Student: The target is a DUF952 domain-containing protein from an Anaerolineae bacterium, possibly just one domain of it.

Target sequence: MLYHLISRSQFDGQPADEPYFAASLADEGFIHLSATPQQVAWVAANLYPDVLDLAVLVIDESLLTAPVRYDETPDGVFPHLYGTLDRDAIVAIEPVWAIVAHGGC

Starting nanobody, numbered sequentially along the chain: QVQLQESGGGSVQPGGSLTLSCAASGYTHSIAIEGWFRQAPGKENEGVAAIFLFTGATTYADSVKGRFTISRDNAKDTVYLRMNSLKPEDTAIYYCASFTAGKTPDLSKLYWGQGTQVTVSS

Here is the predicted structure of the unmutated complex.
Amino acid sequence: MLYHLISRSQFDGQPADEPYFAASLADEGFIHLSATPQQVAWVAANLYPDVLDLAVLVIDESLLTAPVRYDETPDGVFPHLYGTLDRDAIVAIEPVWAIVAHGGC
Amino acid sequence: QVQLQESGGGSVQPGGSLTLSCAASGYTHSIAIEGWFRQAPGKENEGVAAIFLFTGATTYADSVKGRFTISRDNAKDTVYLRMNSLKPEDTAIYYCASFTAGKTPDLSKLYWGQGTQVTVSS
Repeated sequence: MLYHLISRSQFDGQPADEPYFAASLADEGFIHLSATPQQVAWVAANLYPDVLDLAVLVIDESLLTAPVRYDETPDGVFPHLYGTLDRDAIVAIEPVWAIVAHGGC
Repeated sequence: QVQLQESGGGSVQPGGSLTLSCAASGYTHSIAIEGWFRQAPGKENEGVAAIFLFTGATTYADSVKGRFTISRDNAKDTVYLRMNSLKPEDTAIYYCASFTAGKTPDLSKLYWGQGTQVTVSS
């Protein structure tokens, strides 16, 4: 499973019959993902500390049509999705703490 | 190192209330997210509630929304879980947990308390 953090209201505000929009795809050429619960918690704490309705898209990478590449960043190696995120690949929407519970071992 | 000490567990009747406490000690300045998990007999761990220390934002499992309230006293490095309208289904070992955010995810760590038993039965 891969993960993507977004405001729940921002996600719910996007039409379900259109591709999921991530500004980073236009601005940087890829969508930011996390590979582990530890990366999810770290991103939530350090990059989204002021987002009160933060949610986690749980992604089945086997359902993605765009390539995933593990890129080195100053904060570690993170998966980047180089293309659109198919909504069929989003298998759940969970709070951050629920994701931490599953990865606690 | 962060050490966590839970207290406040016990037995109550359905509809009763308990407040759990978790005092953190050690390198507490790096704690970014703090909260509670629970494990009922024969079940997987469930994330019950958490608080984000910088914003005070809170999150809850759907099964406890409206009944449980998480809060934190930052001066005491203590997190509380106020549990109201308790049901037999809330019977579990409750664990405090603290996520320390290092400079990178690899330098971050999740710390656990020893757990405290909550039993809801007549």

Tutor: All the structures and outcomes here are computational predictions, with no experimental check behind them.

Student: Does Phe54Ser make the nanobody bind the target better?

Tutor: Yes, predicted binding goes up. In CDR2, Phe54 only grazes the target's Ala45 and Pro49, and serine keeps the light touch on Pro49. Meanwhile the binder's Ile33 gains contact with target Ala41. The ring seems to contribute little, and removing it may let the neighbouring loop settle closer. This variant becomes the incumbent.

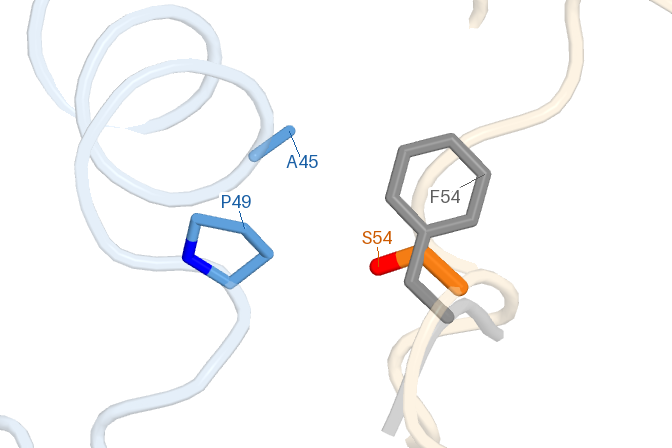
Phe54Ser beside target Ala45 and Pro49, with the old side chain gray, the new one orange and target residues blue. Only one of the repeated predictions is pictured each time, with dashes for its possible hydrogen bonds; the text goes by what most predictions agree on, which may be fewer bonds.

Student: Can you tell me whether Lys103Leu improves or worsens binding?

Tutor: Neither; the prediction looks neutral. Lysine and leucine at this CDR3 position both just brush the target's Trp42 and Asp75. Losing the positive charge has no evident cost, which suggests that the lysine forms no useful salt bridge with Asp75. The incumbent stays.

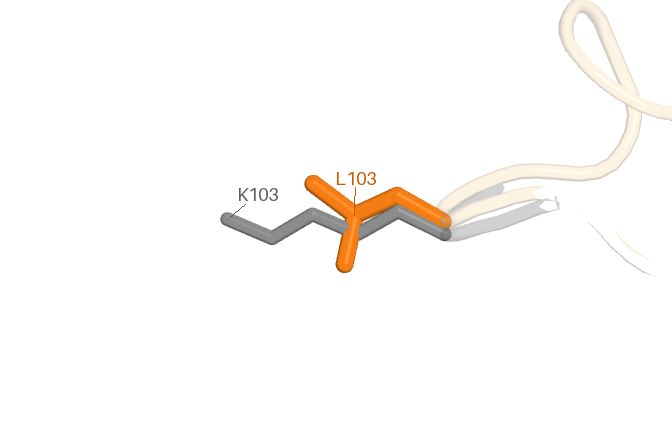
Lys103Leu, with no target residue near enough to draw.

Student: How would you tag the variant with Ala32Gly and Asp106Glu: better, worse or tie?

Tutor: Better, as predicted, and both edits are carried forward. In CDR1, Gly32 grazes target Ala45 just as alanine does. In CDR3, Asp106 lightly touches target Gln38, while glutamate has no lasting contact.

The gains appear elsewhere: binder Ile31 meets target Ala45, binder Phe52 meets target Pro49, and binder Trp112 hydrogen-bonds to the backbone of target Gly104, although binder Pro105 loses target Asp75. Glycine's flexibility might help CDR1 settle, but neither edit can be credited alone.

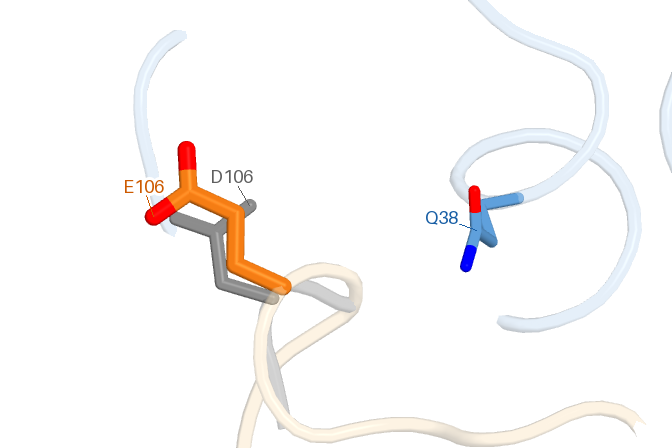
Asp106Glu with target Gln38.

Student: Does Lys103Leu make this new incumbent bind better?

Tutor: No, predicted binding stays about the same, so the edit is left out. Position 103 still only skims the target's Trp42 and Asp75. The binder's Ile31 picks up target Asn46, and its Trp112 loses the hydrogen bond to target Gly104, a hint that this bond is dispensable.

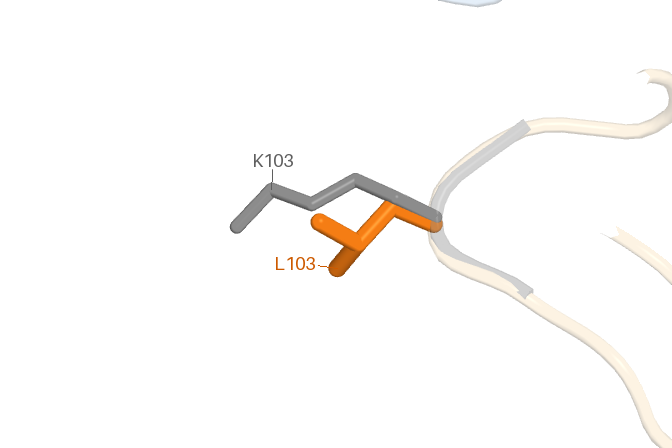
Lys103Leu, shown without target residues because none lies close enough.

Student: Do Ile33Pro and Thr55Val together improve or worsen binding?

Tutor: They worsen the prediction greatly, leaving no reliable bound arrangement. In the incumbent, Ile33 of CDR1 rests against the target's Ala41, Ala45 and Trp97. Thr55 of CDR2 lies against target Pro49 and Asp50 and hydrogen-bonds to the Pro49 backbone.

Proline constrains the chain and lacks isoleucine's reach, while valine has threonine's shape without its hydroxyl. Either change could be responsible, and neither is kept.

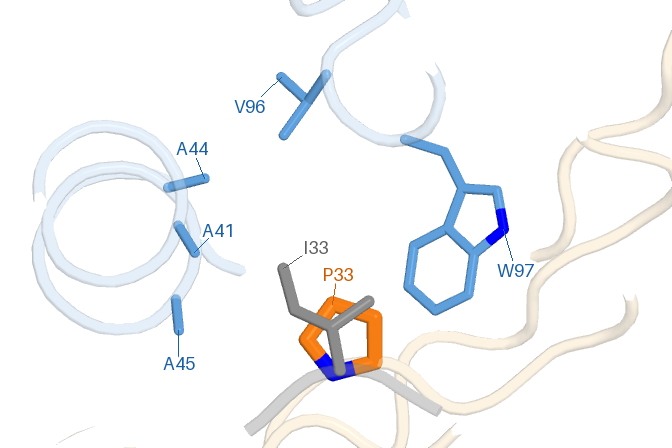
Ile33Pro with target Ala41, Ala44, Ala45, Val96 and Trp97.

Student: Is the Pro105Phe variant better, worse or a tie?

Tutor: Worse, by prediction, so proline stays. Pro105 in CDR3 nestles against the target's Gln39, Trp42 and Phe78. Phenylalanine keeps Gln39 and Trp42, adds Gln38 and allows a backbone-to-backbone hydrogen bond with Asp75, but gives up Phe78. The binder's Trp112 hydrogen bond also goes. Proline's compact, rigid ring probably suits this aromatic surface and the loop's shape in a way the new contacts cannot replace.

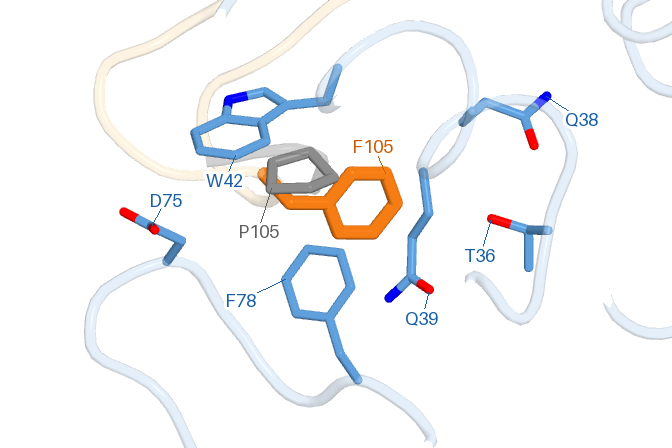
Pro105Phe with target Thr36, Gln38, Gln39, Trp42, Asp75 and Phe78.

Student: Does the pair Phe99His and Thr104Leu make it bind better?

Tutor: No, it is predicted to bind far worse, and both CDR3 edits are dropped. Phe99 lies against the target's Ala41 and Trp42, whereas histidine holds only Ala41. Position 104 contacts target Asp75 as either threonine or leucine. The binder's Ile33 also loses target Ala41, and the Trp112 hydrogen bond disappears.

A smaller, more polar ring may cover Trp42 poorly, but leucine beside a charged aspartate could share the blame.

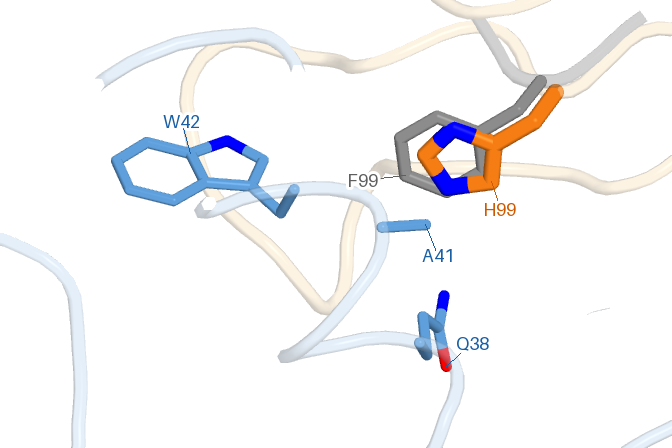
Phe99His with target Gln38, Ala41 and Trp42.

Student: Can you tell me whether Ser108Thr helps or hurts?

Tutor: It hurts badly in the prediction, and no dependable complex emerges. Ser108 in CDR3 makes only glancing contact with the target's Gln38 and Trp42, which does not explain so large a loss. Threonine keeps the hydroxyl and adds just a methyl group, so perhaps space is tight or the loop cannot tolerate branching there. Serine stays.

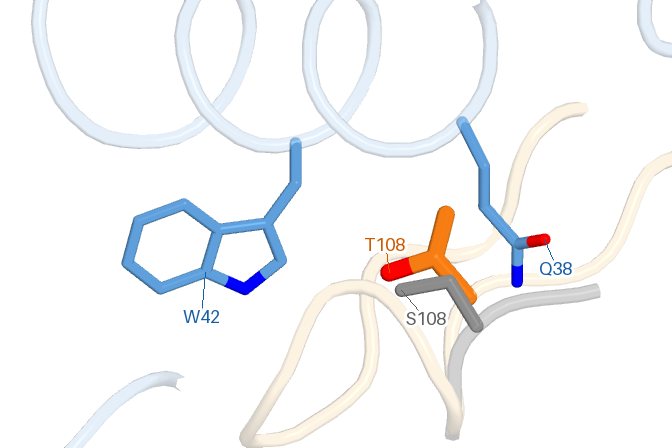
Ser108Thr with target Gln38 and Trp42.

Student: Which tag does Ser108Tyr get: better, worse or tie?

Tutor: Worse, by a wide predicted margin, so the incumbent holds. Tyrosine reaches much further than serine, lying against the target's Ala41, Trp42 and Ala45 and hydrogen-bonding to Asn46. However, the binder's Phe99 trades target Trp42 for Val100, and the Trp112 hydrogen bond is lost.

Tyrosine appears to make its contacts at Phe99's expense. Taken with the threonine result, this suggests that position 108 needs to stay small.

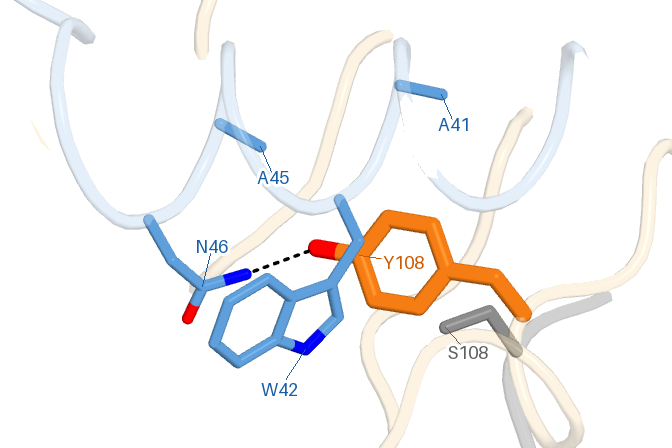
Ser108Tyr with target Ala41, Trp42, Ala45 and Asn46.

Student: Does Ala57Val make the nanobody bind better?

Tutor: Yes, computed binding goes up. Ala57 in CDR2 hardly reaches the target's Pro49 and Leu52, while valine sits firmly against Asp50 and Leu52. Its extra methyl groups plausibly fill a gap beside this target loop, giving the leucine a nonpolar partner without disturbing other contacts. This variant is the new incumbent.

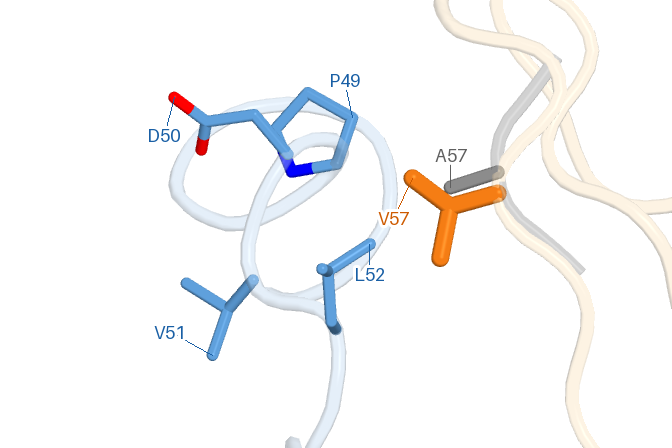
Ala57Val with target Pro49, Asp50, Val51 and Leu52.

Student: Do Lys103Leu and Leu107Asn together improve or worsen binding?

Tutor: Neither; the pair is predicted to be neutral and is not kept. Position 103 still brushes the target's Trp42 and Asp75, and position 107, also in CDR3, has no persistent target contact as leucine or asparagine. The binder's Pro105 regains target Asp75 without evident benefit.

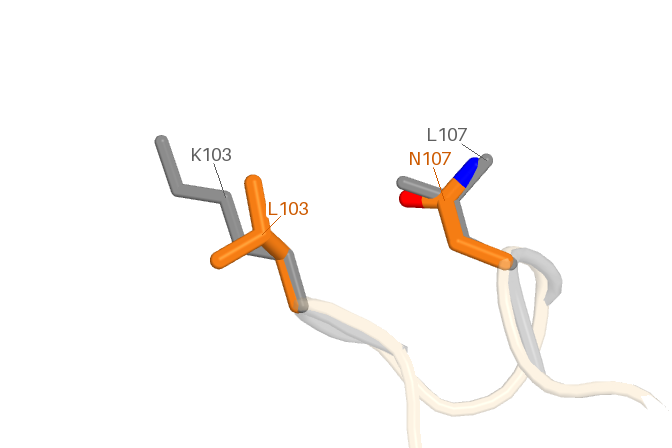
Lys103Leu and Leu107Asn, with no target residue within drawing range.

Student: Better, worse or tie for the variant with Val57Phe and Leu110Asp?

Tutor: Far worse in the prediction, with no trustworthy placement on the target. The incumbent's Val57 contacts target Asp50 and Leu52, and its Leu110 in CDR3 contacts target Val100. Phenylalanine may overfill the space that valine fits, and aspartate would put a charge against a nonpolar side chain. Their effects cannot be separated, and both are discarded.

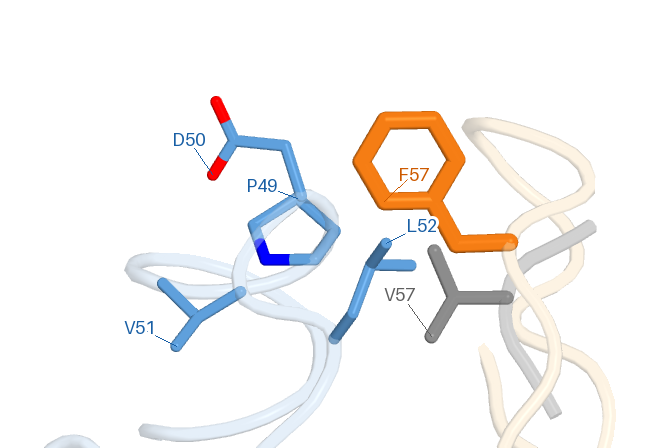
Val57Phe with target Pro49, Asp50, Val51 and Leu52.

Student: Does Leu107Asn on its own make it bind better?

Tutor: No, modelled binding stays about the same, and leucine remains. Neither side chain keeps in contact with the target, which is probably why swapping a greasy residue for a polar one matters so little here.

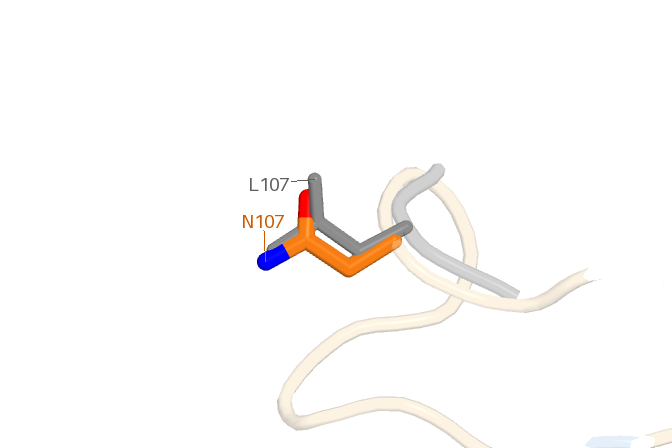
Leu107Asn, with no target residue close enough to show.

Student: Can you tell me whether Ser54Asn with Thr59Asp improves or worsens binding?

Tutor: It worsens predicted binding, so neither CDR2 edit stays. Asn54 grazes the target's Ala45 and Pro49, as serine does in the incumbent. Thr59 lightly touches target Pro95, and aspartate brushes Val96 as well. The binder's Ile33 loses target Ala41, the contact that arrives with Phe54Ser.

That fits a preference for a small residue at 54, but a new charge beside nonpolar Pro95 and Val96 could also explain the loss.

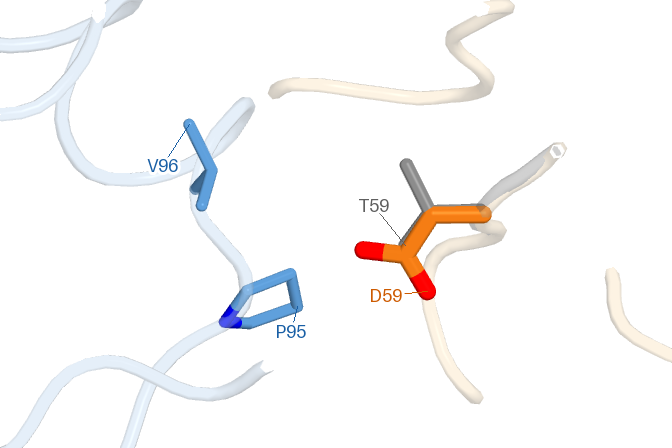
Thr59Asp with target Pro95 and Val96.

Student: How would you tag Lys103Leu alone, now that Val57 is in place?

Tutor: A predicted tie, so lysine stays. Both side chains again make only slight contact with the target's Trp42 and Asp75. A hydrophobic residue presumably gains little when it has so little target surface to bury.

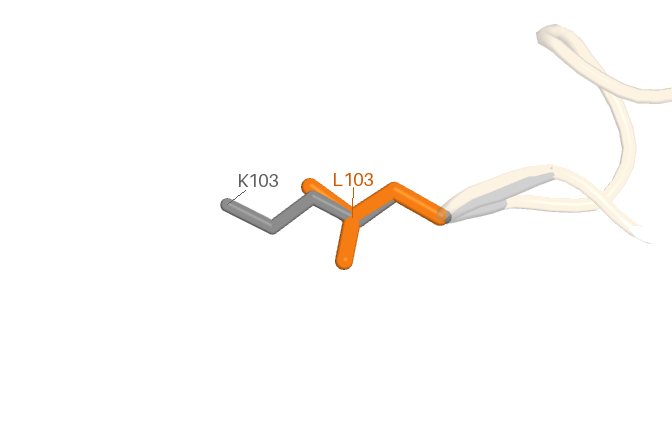
Lys103Leu, with no target residue sufficiently near to appear.

Student: Does Gly56Ser make the nanobody bind better?

Tutor: No, expected binding is about the same, and glycine is retained. Although position 56 lies between Thr55 and Val57, which both engage the target, neither glycine nor serine makes a lasting contact. CDR2 seems to accept the small side chain without gaining from it.

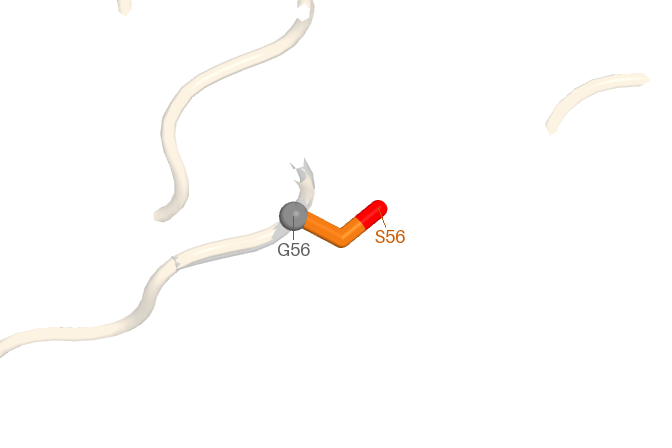
Gly56Ser, with no target residue near enough to include.

Student: Does Gly32Phe improve or worsen binding?

Tutor: It worsens it sharply in the prediction, which yields no convincing bound structure. Gly32 just touches target Ala45, between the binder's Ile31 and Ile33, which both rest on that same residue. Alanine and glycine are each accommodated here, so a large ring probably crowds the target helix or distorts CDR1. The incumbent stands.

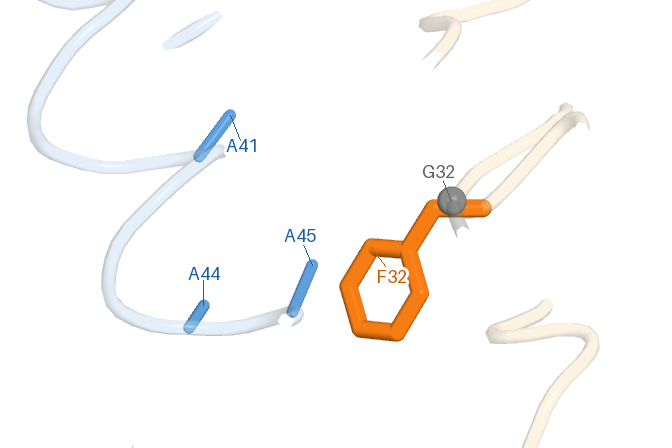
Gly32Phe with target Ala41, Ala44 and Ala45.

Student: Is the binder's Ala101Phe variant better, worse or a tie?

Tutor: Much worse, as modelled, and it is set aside. This CDR3 alanine lightly touches the target's Trp42 and Asn46. Phenylalanine presses against target Ala45 and Asn46, but the binder's Ile31 loses its hold on Ala45. The ring seems to compete for surface that CDR1 already covers.

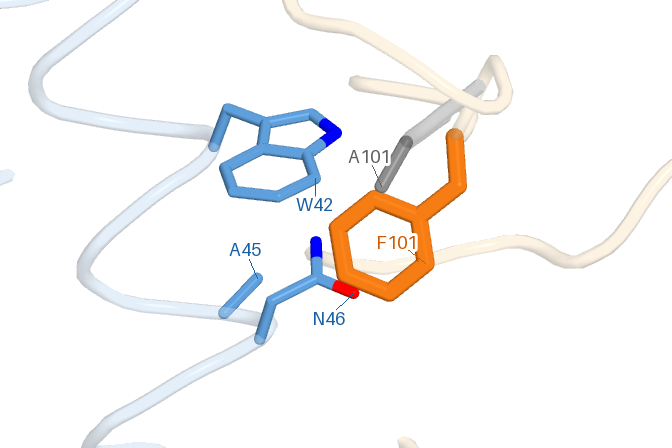
The binder's Ala101Phe with target Trp42, Ala45 and Asn46.

Student: Which design comes out best overall?

Tutor: The incumbent carrying Ala32Gly, Phe54Ser, Ala57Val and Asp106Glu. It is predicted to bind far better than the starting nanobody, with a confidently modelled interface.

Final sequence: QVQLQESGGGSVQPGGSLTLSCAASGYTHSIGIEGWFRQAPGKENEGVAAIFLSTGVTTYADSVKGRFTISRDNAKDTVYLRMNSLKPEDTAIYYCASFTAGKTPELSKLYWGQGTQVTVSS

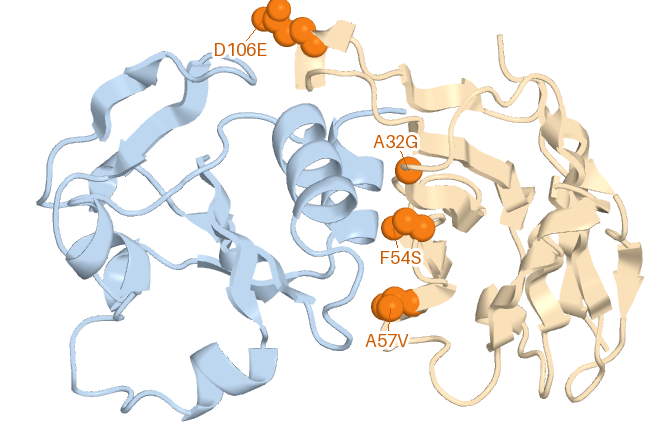
The whole final complex, with the target pale blue, the binder pale orange and side chains that differ from the start as orange spheres.

Student: So what does this target want from a binder?

Tutor: The predictions favor close nonpolar cover of its helices. Target Trp97 meets the binder's Ile33, Phe37, Ala50 and Ala97 and hydrogen-bonds to the backbone at binder Trp36 and Ala49. The binder's Phe37 and Leu110 cover target Val100. Of these positions, only 33 and 110 are edited, each in a pair, so that advice rests mainly on the modelled structure.

Along the target's stretch from Ala41 to Ala45, the predictions favor the binder's hydrophobic Ile31, Ile33, Phe52 and Phe99. Target Trp42 is held by aromatic Phe99, compact Pro105 and a hydrogen bond to the Gly102 backbone. The target loop from Pro49 to Leu52 suits a hydrogen-bonding threonine at binder position 55 and a modest hydrophobic side chain such as valine at 57.

Small residues are favored at binder positions 32, 54, 101 and 108, while the swaps tried at 56, 103 and 107 make little difference. The predictions argue against removing established hydrophobic contacts, putting charge beside nonpolar patches, and adding bulky rings whose new contacts displace those the binder already makes.